# Mutations in a minibinder against a Streptomyces sensor histidine kinase

Target, a Streptomyces sensor histidine kinase: MSVGVSLPPDPLPPGVDLAAYRVVQEALTNTIKHARGAEASVAIGYTDDCLEIEVRDTGGAKDSPPVESNGRGHMGLRERLAVYKGELTAGPTNAGGYQVTARIPRSTV

Starting binder: MELEMRIRIGEDGEVEIEATFKRDDGRYFHRVVRFKIDDEDLDEFVEEIVDFLFRIFRRFAREQ

The predicted pose of the binder on its target:
């Protein structure tokens, strides 16, 4: 007779962990640099097979330098995420803020 | 499982960070940190914040 012990979930694969780190790093840099006087939030969580990252702020986006949804700082992130079939969405919100969202599948080959 | 960090950014460079992580066993981690950012040090401060956030996140993933 044996009592099954559930193993804890594995940590993120190192490549995915690094990609998530870079997404948050770049998004926060832009937020702190350009959204003075605002509030920002970072949320990281899992859905079924997907790591979801959201970085959002509430203001300053109108006065920020225009960071196109495909700004040059995001090009490297998109390439990095594409290796893992991830997606990056970035743009202004209806409330005058800015939002960066990344979704990275956890599944491996 | 859920990790959330809220950041309030003052116009004079004052930053308040509130991190909340709730464990499945009913315990939670909650911390508020306050500091001031100069433009010269912004990249370094962001790096420290992201390192802090991911240290907690990696710990949670490992302990799940």
């Amino acid at each position: 007779m044996s009592v099954g012990v559930s193993l804890p979930p594995d940590p993120l694969p190192p490549g995915v962990d690094l990609a998530a780190y870079r997404v948050v790093q770049e998004a926060l840099t832009n937020t702190i640099k350009h959204a003075r006087g605002a509030e920002a939030s970072v949320a990281i969580g899992y859905t079924d097979d997907c790591l979801e990252i959201e970085v959002r702020d509430t203001g300053g986006a109108k006065d920020s330098p225009p960071v196109e949804s495909n700004g040059r700082g995001h090009m490297g992130l998109r390439e990095r995420l594409a290796v893992y079939k991830g997606e990056l969405t970035a743009g202004p919100t209806n409330a005058g803020g800015y939002q960066v969202t990344a979704r990275i599948p956890r599944s491996t080959v | 499982m859920e990790l959330e960090m809220r950041i309030r950014i003052g116009e004079d460079g004052e930053v308040e960070i509130e991190a909340t992580f709730k464990r499945d066993d009913g315990r939670y981690f909650h911390r508020v940190v306050r500091f001031k950012i100069d433009d010269e040090d912004l990249d370094e401060f962001v790096e420290e914040i992201v390192d802090f956030l991911f240290r907690i996140f990696r710990r949670f993933a490992r302990e799940q």

Every structure and effect below is a computational prediction, with no lab measurement behind it.

1. The first mutant is M1P+I9L+F57W+A61R. Binder I9 packs on target I32 and R36, and F57 on target L12 and I44, while M1 and A61 only graze the target. Computed binding holds level, and the starting binder remains the working design. W57 lies against target I44, G45 and Y46, R61 takes over target L12, and L9 loses target R36, so gains and losses may cancel.

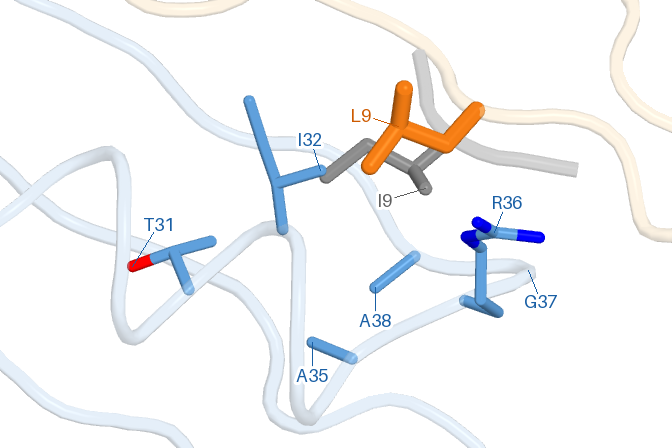
I9L near target I32 and R36, with the old side chain gray, the new one orange and target residues blue. Dashes in these pictures mark polar contacts in a single prediction; the text follows the consensus of the predictions, so the two can differ.

2. I9V+V46A+R62F changes binder I9, V46, which rests on target Q25 and T29, and R62, which has no steady contact. The modelled interface deteriorates. The pose shifts, V9 loses target I32 and A46 loses target Q25, although F62 reaches target L7. The smaller side chains probably cover the target helix less well.

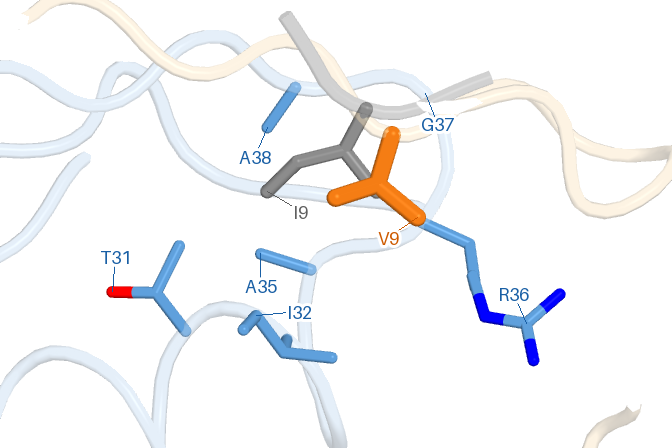
I9V near target I32 and R36.

3. In I9L+I37Y+L42Q+L53F, besides binder I9, I37 brushes target I32, L42 packs on target I32 and K33, and L53 on target V42 and I44. Computed binding goes up, and this becomes the working design. F53 adds target A43, Q42 keeps only target I32, and L9 and Y37 gain nothing. The broad ring may cover the target strand better, but its effect is not isolated.

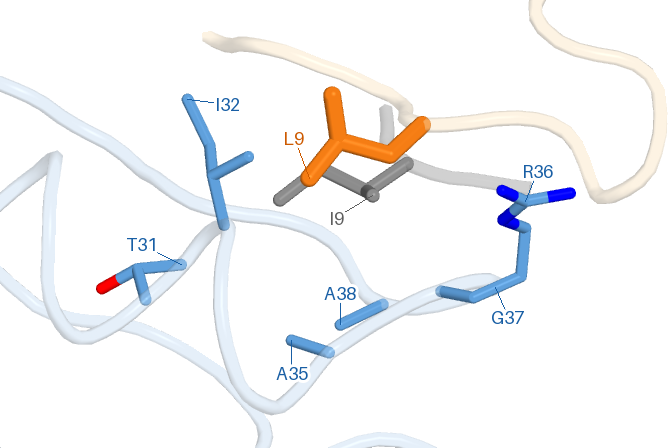
I9L beside target I32, G37 and A38.

4. E2R+D41N+A61Y replaces binder E2, which skims target A43 to G45, and D41 and A61, which lack steady contacts. The prediction is essentially unchanged, as is the working design. R2 forms a salt bridge with target E54 and Y61 packs on target P11 and Y46, but these peripheral contacts appear to add little.

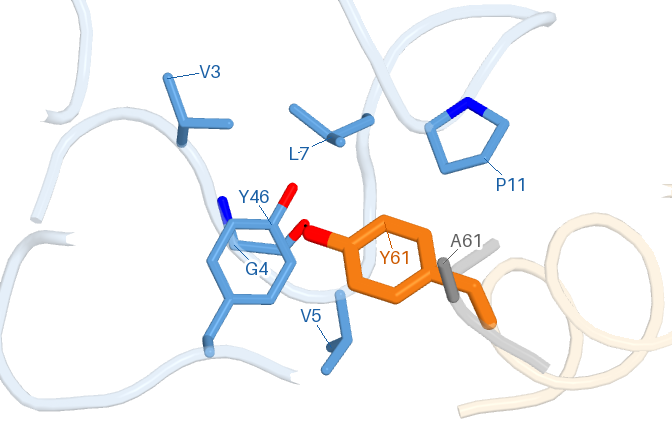
A61Y near target P11 and Y46.

5. L3Y+E4M+I7T alters the binder's first strand. L3 and I7 form backbone hydrogen bonds with target I44 and A40, and the three side chains pack on target I44, A43 and L28, among others. The result is a predicted loss. Both hydrogen bonds disappear, and Y3 lies on target L7 instead, suggesting that the two strands no longer pair properly.

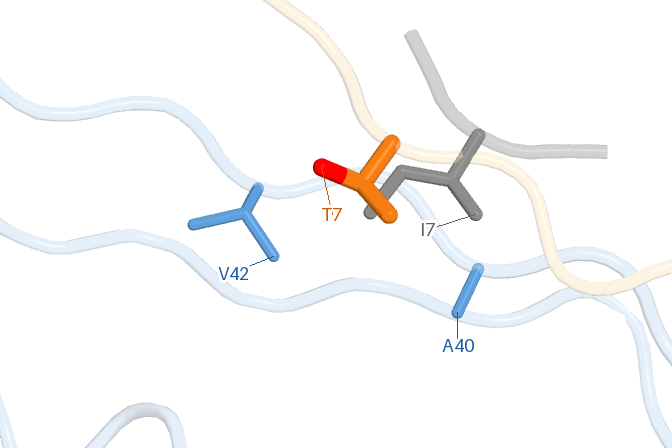
I7T near target A40 and V42, with the old binder overlaid on the new pose.

6. I7T+A61Y changes binder I7, packed on target L28 and A40, and the contact-free A61. Computed binding goes down. T7 keeps the backbone bond but loses the packing, and binder L9 loses its bonds to target G37 and A38. Y61 reaches target P8, D10 and P11. As A61Y was tolerated in mutant 4, I7T is the likelier cause here.

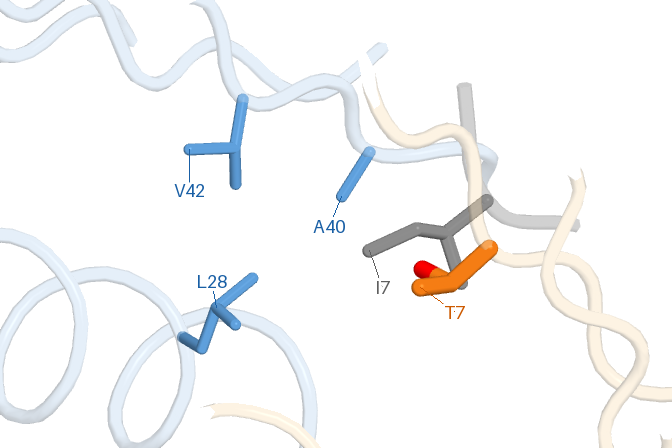
I7T near target L28, A40 and V42.

7. In E2R+K36R+V50T, only binder V50 has firm contacts, with target Y21, V24 and Q25. The modelled interface improves, and the mutant becomes the working design. T50, similar in shape to valine, keeps the same partners, while binder R2 and R36 make no firm contact. The contacts do not explain the gain.

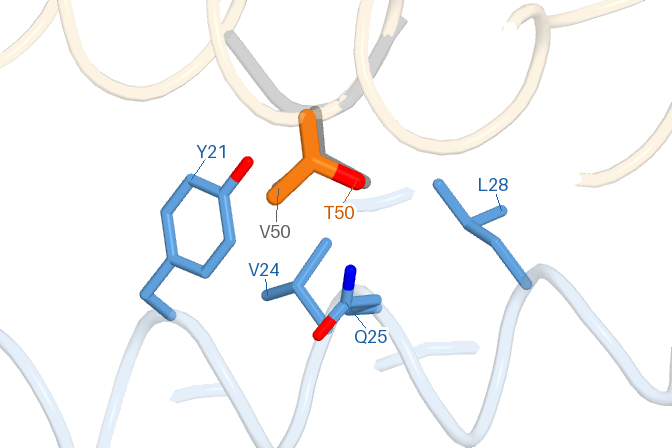
V50T against target Y21, V24 and Q25.

8. M1V+I7T replaces binder M1, now packed on target Y46, and I7, packed on target L28. The predicted loss is large. V1 hardly reaches the target, and T7 retains only its backbone bond to target A40. Losing nonpolar contact at both ends of the strand may loosen it.

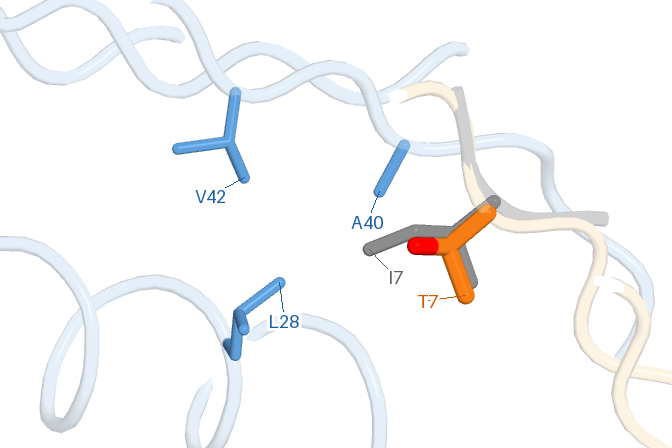
I7T beside target L28 and A40.

9. In L3T+R6V+R8M+F54W, binder L3 packs on target I44, R6 grazes the target strand, R8 forms a salt bridge with target E39, and F54 sits on target A20, Y21, V24 and I44. Computed binding falls. W54 keeps its partners and adds a hydrogen bond to target D17, and V6 and M8 pack on target E39. The lost salt bridge or the lost packing at position 3 could be responsible.

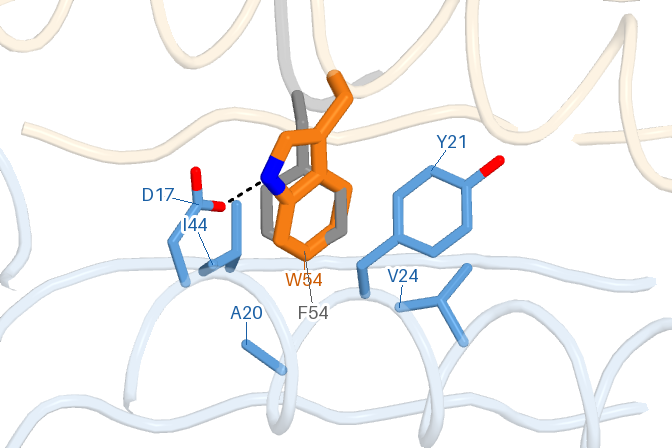
F54W among target D17, A20, Y21, V24 and I44.

10. R2H+R58L+E63P removes binder R58, which pairs with target D17, along with two residues that have little or no contact. The modelled interface deteriorates. L58 packs on target P11 but cannot replace the charge pair, and proline may also disturb the end of the binder helix.

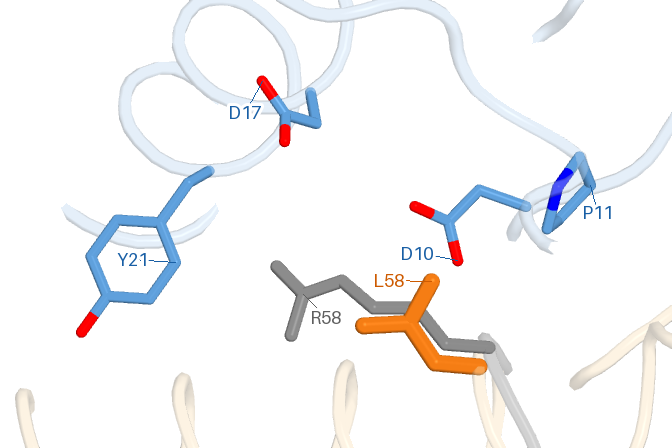
R58L near target P11 and D17.

11. R2K+Y37P+F45M+F54D changes the lightly touching binder R2 and Y37, F45 on target I32, and F54 on the patch around target V24. A predicted loss follows. M45 still meets target I32, but D54 keeps only target Y21, and binder D39 loses its salt bridge to target R36. A short, charged side chain probably suits this nonpolar patch poorly.

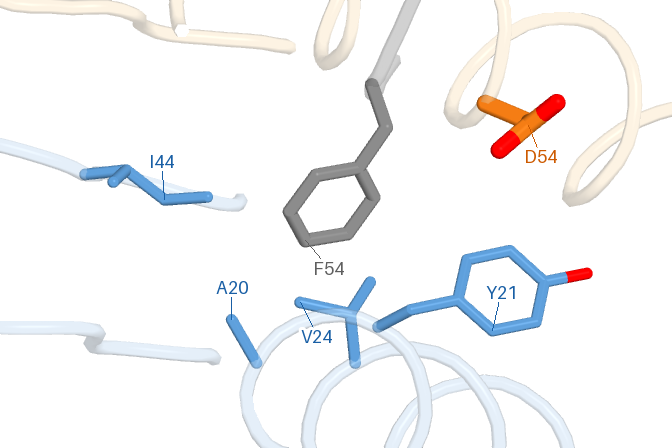
F54D near target A20, Y21, V24 and I44.

12. In D39E+I56L+F57W, binder D39 pairs with target R36, I56 has no steady contact, and F57 packs on target L12 and I44. Computed binding goes up, and all three mutations enter the working design. E39 keeps the salt bridge, and W57 spans target I44, G45 and Y46. The larger ring may fit well over the glycine, although it brought no net gain in mutant 1.

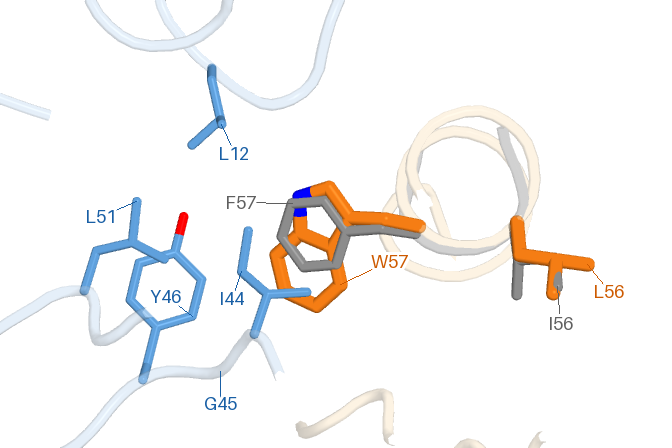
F57W and I56L, with target L12, I44, G45 and Y46.

13. M1L+T50S+F53Y changes binder M1, backbone-bonded to target Y46, T50 on target Y21, V24 and Q25, and F53 on target V24 and V42 to I44. The modelled interface deteriorates sharply. L1 loses its bond, S50 keeps only target Y21, and Y53 gives up target V24 and A43 while hydrogen bonding to the backbone of target I44. One new polar contact apparently cannot offset these losses.

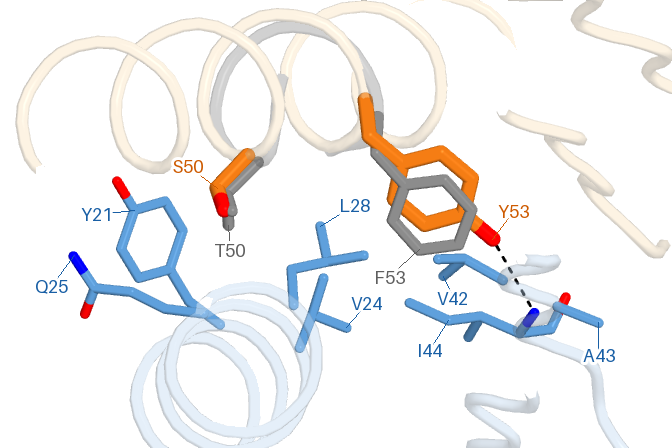
F53Y and T50S near target Y21, V24, V42 and I44.

14. I7T+E18R replaces binder I7, which now makes only its backbone bond to target A40, and E18, which has no steady contact. This is a predicted gain, and the mutant becomes the working design. T7 keeps the bond, and R18 stays clear of the target. Binder M5, R8 and L9 gain contacts with target V42, G37 and T31, while binder L3 and V46 lose some packing. Unlike in earlier I7T mutants, the isoleucine had no packing to lose, which may make threonine acceptable; R18 could also contribute.

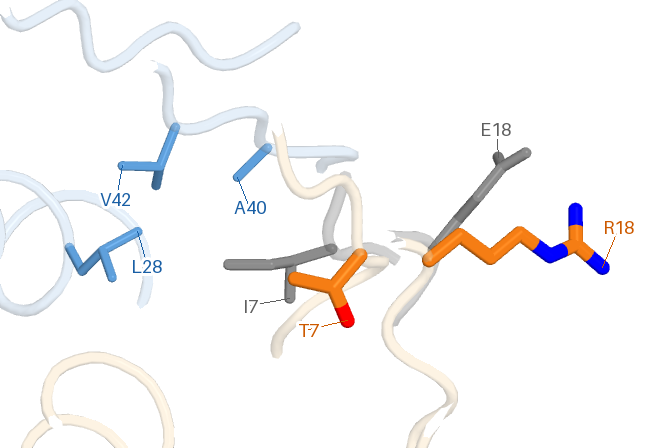
I7T and E18R, with target L28, A40 and V42.

15. L3V+E4K changes binder L3, backbone-bonded to target I44, and E4, packed on target A43. Computed binding drops steeply. Both contacts vanish, as does the packing of binder M1 on target Y46, although binder R6 gains a salt bridge with target E39. This end of the strand seems to come unpaired.

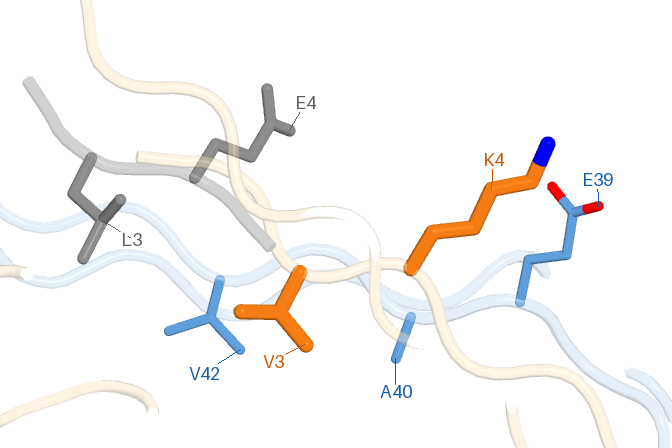
L3V and E4K near target E39, A40 and V42, with the old binder overlaid on the new pose.

16. In E39D+A61Y+E63L, binder E39 and A61 only brush target R36 and P9, and E63 has no steady contact. Computed binding stays about the same, and the working design is retained. D39 forms a salt bridge with target R36 and Y61 packs on target P11, again suggesting that extra contacts at the rim matter little.

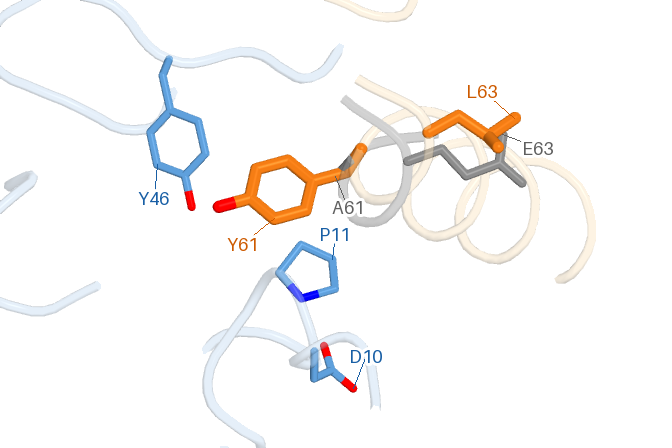
A61Y and E63L, with target D10, P11 and Y46.

17. E4N+L9F+F45D replaces binder E4 on target A43, L9 on target T31, I32 and A40, and F45 on target I32. The outcome is a large predicted loss. N4 barely makes contact, F9 loses target A40, D45 leaves the interface, and binder M1 lets go of target Y46. Placing a charge near target I32 and weakening the strand are both plausible causes.

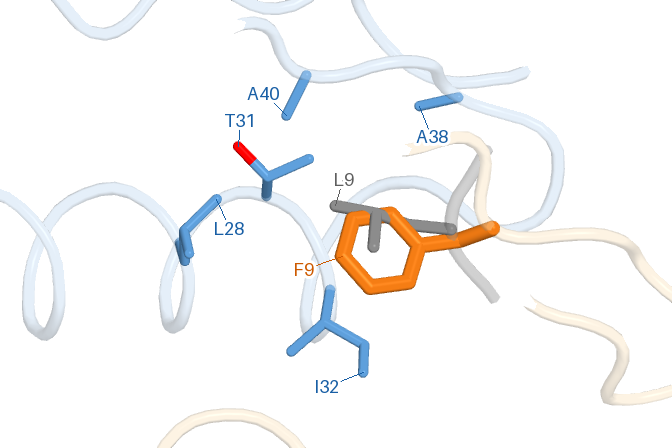
L9F near target T31, I32 and A40.

18. M1V+W57F changes two binder residues that meet target Y46: M1 packs and hydrogen bonds there, and W57 also covers target I44 and G45. Computed binding goes far down. V1 barely touches the target, and F57 lies on target P11, L12 and I44. Neither holds target Y46, which probably explains the loss, though the two effects cannot be separated.

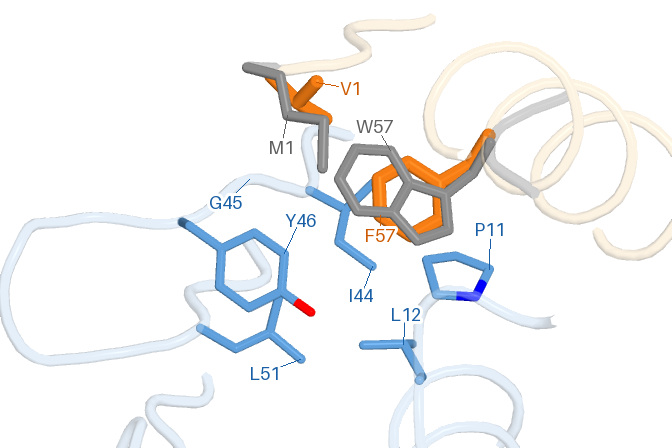
W57F and M1V near target P11, L12, I44 and Y46.

The best design is mutant 14, which combines the mutations of mutants 3, 7, 12 and 14. Its modelled interface is confident, and its computed binding is far above that of the starting binder.

Final binder: MRLEMRTRLGEDGEVEIRATFKRDDGRYFHRVVRFRYDEEDQDEFVEEITDFFFRLWRRFAREQ

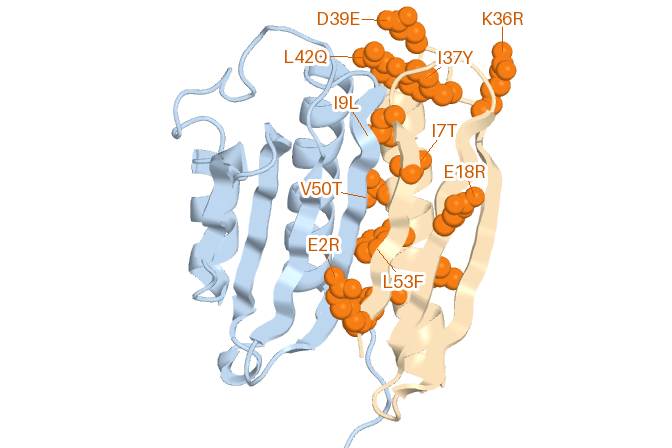
The final complex, with the target pale blue, the binder pale orange and side chains that differ from the start as orange spheres.

The predictions favor a binder strand paired along target G37 to Y46, through backbone bonds from binder positions 1, 3, 5, 7 and 9. They favor keeping binder M1, L3 and E4 at one end and a medium-sized aliphatic residue at position 9, against target I32. Threonine at position 7 is favored only in the setting where isoleucine had stopped packing.

On the binder helix, the predictions favor F45 against target I32, V46 against target Q25 and L28, and valine or threonine at 50 against target Y21 and V24. Aromatic F53, F54 and W57 cover the largely nonpolar surface from target A20 and V24 across to I44 and Y46. Binder D51 hydrogen bonds to target Y21, and R58 pairs with target D17.

The predictions disfavor aspartate at binder 45 or 54, smaller side chains at 9, 46 or 50, loss of R58, and changes that unpair the strand, although each was tested alongside other mutations. Extra rim contacts from binder positions 2 and 61 bring no evident predicted benefit.